# Designing a nanobody against a bacterial DUF551 domain-containing protein

Target sequence: MEWIKCISGQMPEDDERYKGKKVINVIATTNKGVVTKVQRIFNDYANIWYWGRICGGMRAWMPLPEPYKEKH

Starting nanobody, numbered sequentially rather than by an antibody scheme: EVQLVESGGGQVETGGSLRLSCQASGSISSLKFVAWFRQRPGKEREFVATILIASGSTTYGSSVKGRFTISRDNAKSTVYLQMNSLKPEDTAVYYCYADTGKISSWGQGTQVTVSS

In silico complex, binder last:
Amino acid sequence: MEWIKCISGQMPEDDERYKGKKVINVIATTNKGVVTKVQRIFNDYANIWYWGRICGGMRAWMPLPEPYKEKH
Amino acid sequence: EVQLVESGGGQVETGGSLRLSCQASGSISSLKFVAWFRQRPGKEREFVATILIASGSTTYGSSVKGRFTISRDNAKSTVYLQMNSLKPEDTAVYYCYADTGKISSWGQGTQVTVSS
Repeated sequence: MEWIKCISGQMPEDDERYKGKKVINVIATTNKGVVTKVQRIFNDYANIWYWGRICGGMRAWMPLPEPYKEKH
Repeated sequence: EVQLVESGGGQVETGGSLRLSCQASGSISSLKFVAWFRQRPGKEREFVATILIASGSTTYGSSVKGRFTISRDNAKSTVYLQMNSLKPEDTAVYYCYADTGKISSWGQGTQVTVSS
């Protein structure tokens, strides 16, 4: 998985894997370089998407990895 | 990067008024929208109001509609939240959020306390 820049048309809500979702969990890099799990949230009432973490901005994101699963 | 500074918070009696300001570090004409959210004690963050910068179109949360007004002053790079007829349940930390379509920012918040 590679980092995806947070620019118009490349946000989590623009990605086909999240079609129909109103809360999208991703890994993001803040403008200060901190890597964190964060929510990308749609507010139906205001018809806006926003980041759920109260901090500066996000410069890039990537999908969460698949959960660990035992193998046989 | 867009830096946001909220101000205008404080204590006020029930029925009173306050005006919050959200000043951006640059022209707000490049923003897609500015929104106010609030977080009441022990509650999740909730939507308060938003303004689309290009059109001036506004939207309000149901609990504040008719009492709060969001506006902007492009010359001062500032978005305002006029809060009238304040109630104790309006006590919260108020945050502004700005989005350019490319990047976004939260302010650090300003406390509003409404006493009965």

All structures and outcomes here are computed predictions, and none has been measured experimentally.

## Step 1: Asp99Arg/Ile103Phe

Q: In the binder's CDR3 loop, Asp99 grazes target Arg40 and Trp49, while Ile103 has no lasting contact. What does Asp99Arg/Ile103Phe do?

A: It ranks lower than the start, which remains the incumbent. No reliable binding arrangement emerges. The new arginine may repel target Arg40, though either swap could be responsible.

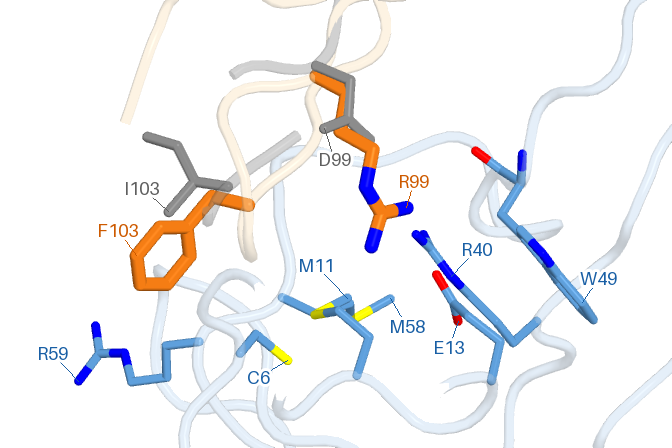
Asp99Arg/Ile103Phe is overlaid on the earlier pose, with old side chains gray, new ones orange and target residues, including Arg40 and Trp49, blue. Throughout, dashed lines are the polar contacts of just the one model drawn; the text goes by what most predictions agree on, which may be fewer bonds.

## Step 2: Ala35Tyr

Q: Ala35 in CDR1 lightly contacts target Ile48. How does Ala35Tyr fare?

A: The predicted effect is negative, and the binder's placement becomes uncertain. There may be too little room for an aromatic ring.

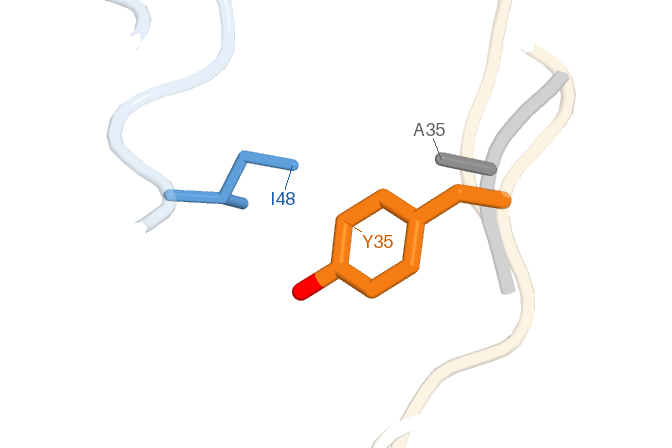
Ala35Tyr is shown beside target Ile48.

## Step 3: Tyr97Ile/Gly101Tyr

Q: In CDR3, Tyr97 rests against target Tyr50 and hydrogen-bonds to the backbone of target Trp51. Gly101 shares a backbone hydrogen bond with target Ser8. What follows from Tyr97Ile/Gly101Tyr?

A: The ranking is about level, so the incumbent stays. Ile97 keeps the Tyr50 contact without the hydrogen bond, and Tyr101 leans on Ser8 instead of bonding to it. Binder Asp99 gains a salt bridge to target Arg40, and binder Ser104 settles against Trp51, so gains may offset losses.

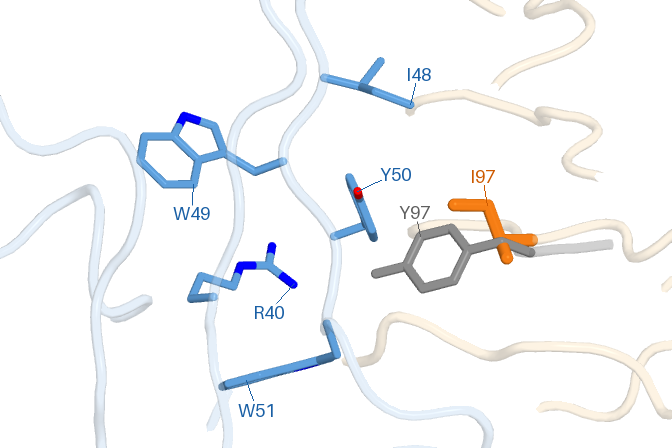
Tyr97Ile appears with target Arg40, Tyr50 and Trp51.

## Step 4: Phe33Leu

Q: Phe33 in CDR1 lies against target Ile48. What happens with Phe33Leu?

A: The variant is inferior by the score and cannot be placed with confidence. Leucine is also hydrophobic, but may cover Ile48 less well than a broad ring.

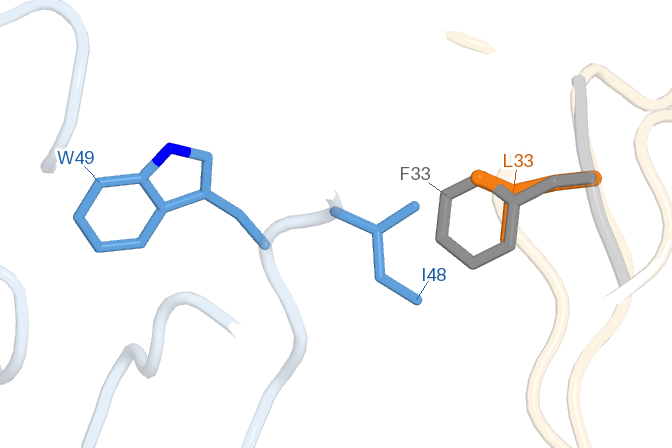
Phe33Leu is shown near target Ile48 and Trp49.

## Step 5: Asp99Glu

Q: Asp99 in CDR3 only just reaches target Arg40 and Trp49. What does Asp99Glu change?

A: The modelled interaction gets much stronger, and this design becomes the incumbent. Glu99 forms a salt bridge with Arg40. The charge is the same, so the extra methylene group probably supplies the reach needed to pair well.

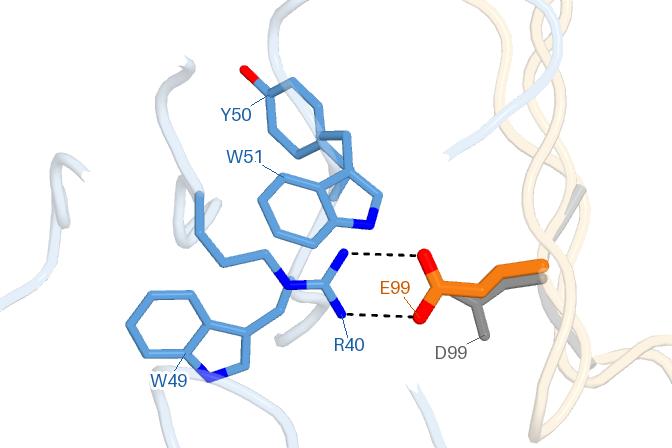
Asp99Glu appears with target Arg40, Trp49, Tyr50 and Trp51.

## Step 6: Phe33Leu

Q: Binder Phe33 still rests on target Ile48. How does Phe33Leu fare with Glu99 in place?

A: It ranks far lower, again without a dependable pose. Glu99 apparently cannot make up for the missing ring.

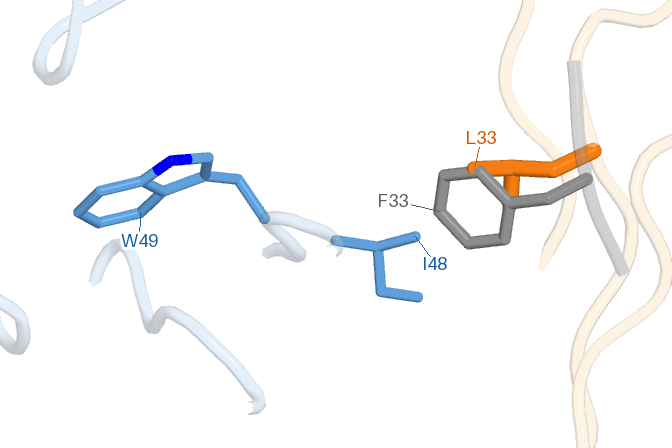
Target Ile48 and Trp49 are drawn beside Phe33Leu.

## Step 7: Ile103Leu

Q: Ile103 in CDR3 has no consistent partner on the target. What is the effect of Ile103Leu?

A: The predicted effect is neutral, and the swap is not kept. Leucine finds no partner either, which probably explains why the change in branching matters little.

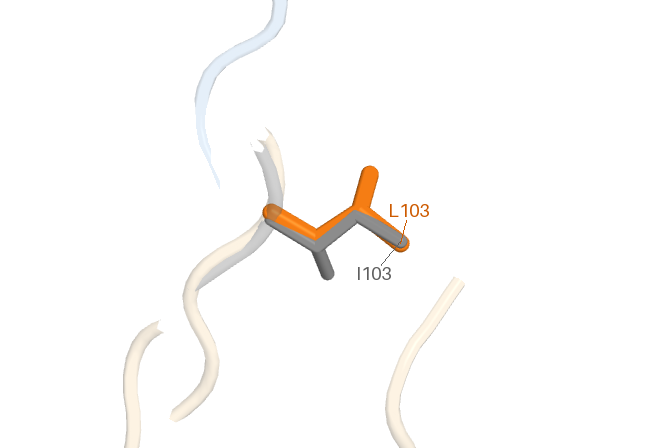
Ile103Leu is shown with no target residue near enough to draw.

## Step 8: Phe33Leu/Ser104Gly

Q: Binder Phe33 contacts target Ile48, and Ser104 in CDR3 skims target Asn31, Trp51 and Gly56 through Met58. What comes of Phe33Leu/Ser104Gly?

A: The pair is far inferior by the score, with no trustworthy placement. Phe33Leu was already costly alone, so this says little about the glycine.

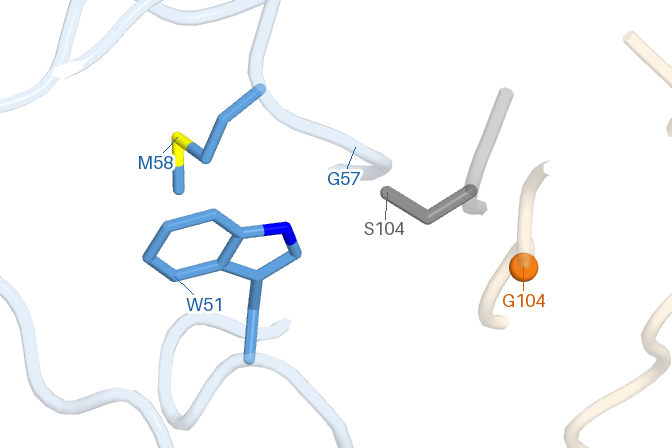
Ser104Gly appears with target Trp51, Gly57 and Met58.

## Step 9: Tyr97Ile

Q: Binder Tyr97 touches target Tyr50 and bonds to the backbone of target Trp51. What does Tyr97Ile do alone?

A: The modelled interaction gets much weaker, and the pose becomes uncertain. Losing the ring and its hydroxyl is a plausible cause. Step 3 tolerated this swap, but that binder had Tyr101 and Asp99, so the cost seems to depend on context.

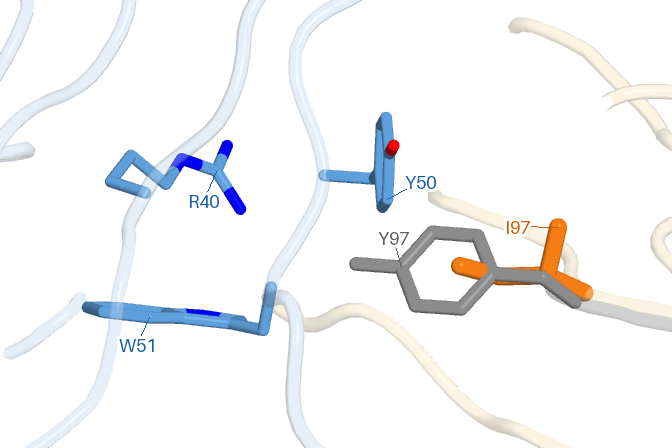
Tyr97Ile is drawn with target Arg40, Tyr50 and Trp51.

## Step 10: Ser104Gly

Q: Binder Ser104 brushes target Asn31, Trp51 and Gly56 through Met58. How does Ser104Gly fare alone?

A: The predicted effect is strongly negative. Glycine keeps these faint contacts except Asn31, which hardly explains the drop. Its flexibility may loosen CDR3.

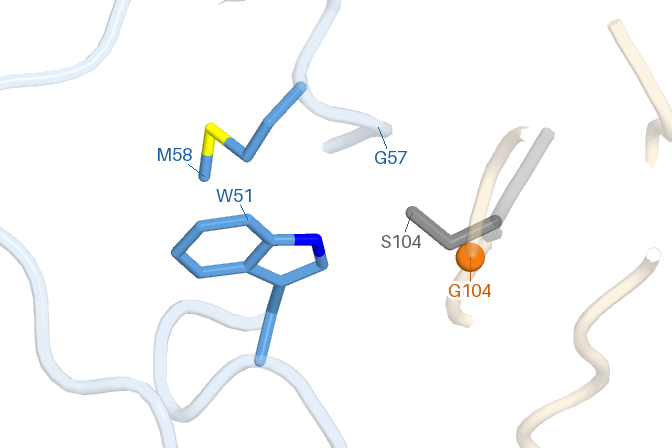
Target Trp51, Gly57 and Met58 accompany Ser104Gly.

## Step 11: Ser105Arg

Q: Ser105 in CDR3 grazes target Cys55 and Gly56. What results from Ser105Arg?

A: The design ranks lower. Arg105 lies against Gly56 and hydrogen-bonds to its backbone, but binder Trp106 loses its packing against target Arg53. The new contact may cost more than it brings.

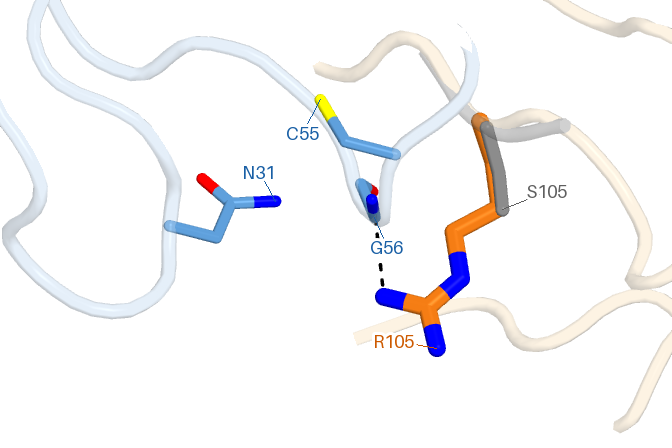
Ser105Arg is shown with target Asn31, Cys55 and Gly56.

## Step 12: Phe33Pro

Q: The ring of binder Phe33 sits on target Ile48. What does Phe33Pro do?

A: By the score, it is far inferior. Proline still meets Ile48, and binder Glu1, Tyr97 and Ser104 gain contacts with target Asn31, Arg40 and Trp51, respectively. However, binder Phe47 and Trp106 lose packing against target Asn43 and Arg53. As with leucine, a smaller side chain seems a poor substitute for the aromatic ring.

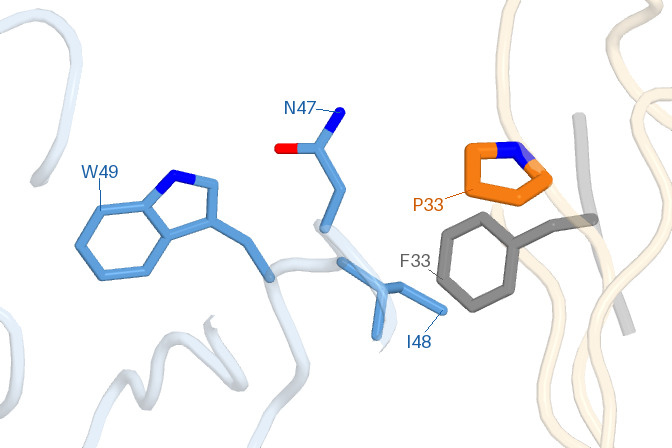
Phe33Pro appears beside target Asn47, Ile48 and Trp49.

## Step 13: Gly101Pro

Q: Binder Gly101 bonds backbone to backbone with target Ser8. How does Gly101Pro compare?

A: It ranks far lower. The bond survives and proline adds packing against Ser8, so the contacts do not explain the result. Proline's restricted backbone may strain the loop.

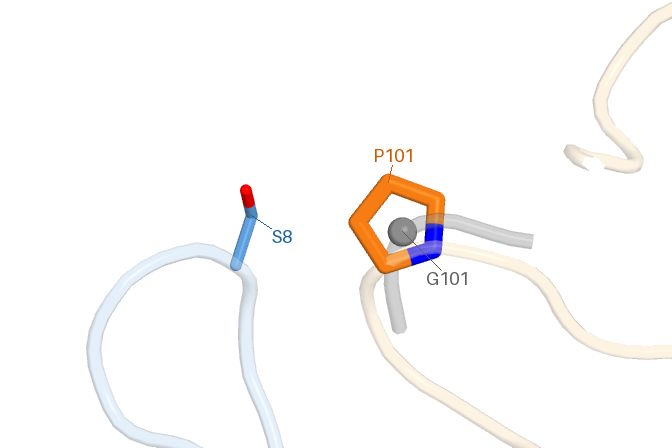
Gly101Pro is drawn with target Ser8.

## Step 14: Leu52Lys/Ile53Met

Q: In CDR2, neither Leu52 nor Ile53 keeps in contact with the target. What happens with Leu52Lys/Ile53Met?

A: The pair is superior by the score, and both swaps join the incumbent. Lys52 hydrogen-bonds to the backbone of target Ala46, while Met53 finds no regular partner. Lysine's long, amine-tipped chain suits a backbone carbonyl and may explain the gain, but neither swap is tested alone.

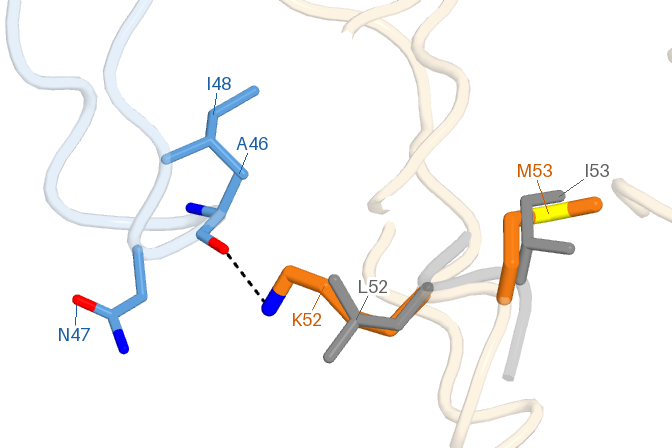
Leu52Lys/Ile53Met appears with target Ala46, Asn47 and Ile48.

## Step 15: Ala35Lys/Ser105Met

Q: Binder Ala35 brushes target Ile48, and binder Ser105 now hydrogen-bonds to the backbone of target Gly56. What follows from Ala35Lys/Ser105Met?

A: The modelled interaction gets much weaker, leaving no convincing pose. Lysine may crowd a hydrophobic spot, and methionine lacks serine's hydroxyl, but their effects cannot be separated.

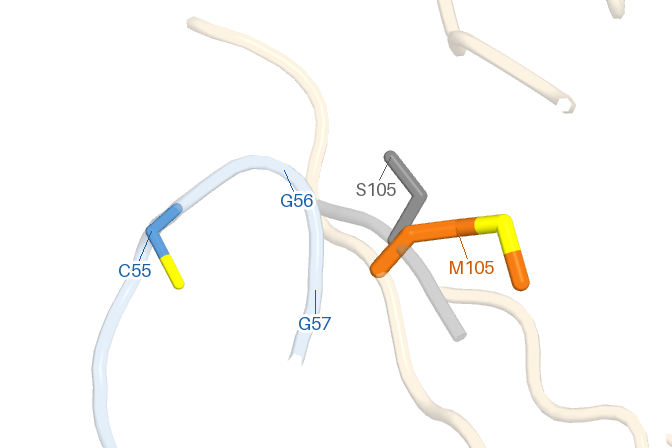
Ser105Met is overlaid on the earlier pose near target Cys55, Gly56 and Gly57.

## Step 16: Lys102Gly

Q: Lys102 in CDR3 leans on target Ile7. What is the effect of Lys102Gly?

A: It ranks higher and becomes the incumbent. Gly102 only skims target Cys6, Ile7, Ser8, Met11 and Met58, and binder Lys32 loses a hydrogen bond to Ser8. These contacts do not account for the gain; perhaps glycine lets the loop settle more comfortably.

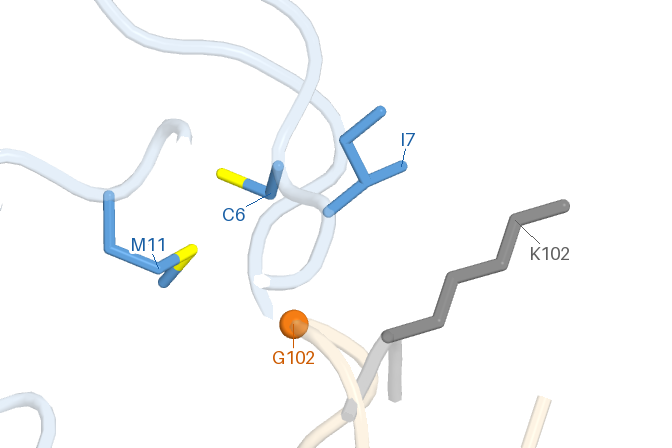
Lys102Gly is shown with target Cys6, Ile7 and Met11.

## What this target wants

The best design overall carries Leu52Lys/Ile53Met/Asp99Glu/Lys102Gly. It ranks far higher than the start, and its interface is predicted with confidence.

Final sequence: EVQLVESGGGQVETGGSLRLSCQASGSISSLKFVAWFRQRPGKEREFVATIKMASGSTTYGSSVKGRFTISRDNAKSTVYLQMNSLKPEDTAVYYCYAETGGISSWGQGTQVTVSS

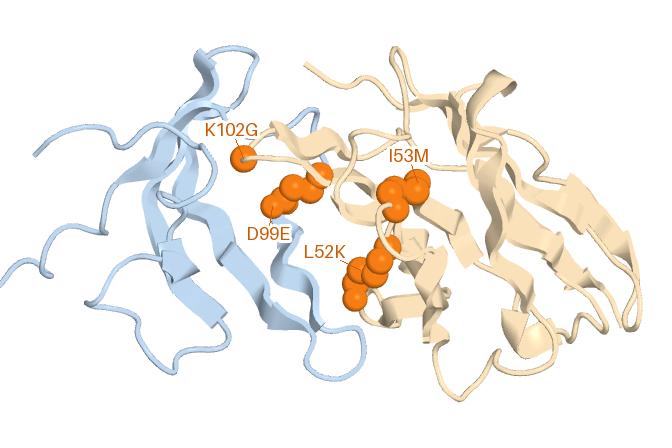
The final complex shows the target in pale blue, the binder in pale orange and the changed side chains as orange spheres.

The predictions favor glutamate at binder position 99, long enough to pair with target Arg40. They also favor aromatic side chains: Phe33 on target Ile48, and Tyr97 on target Tyr50 with a hydrogen bond to the neighboring backbone. Lys52 with Met53 is favored as a pair, as is glycine at 102.

Binder residues that were never varied carry much of the remaining modelled interface. Framework Phe37, Arg45, Tyr95 and Trp106 engage the target from Tyr50 to Cys55, while binder Phe47, Thr59 and Tyr60 gather around target Tyr45 and Ala46.

In the binder, the predictions disfavor leucine or proline at 33, bulky side chains at 35 or 105, proline at 101, glycine at 104 and possibly positive charge at 99. An added contact alone is a poor guide, since several variants gain one and still rank lower.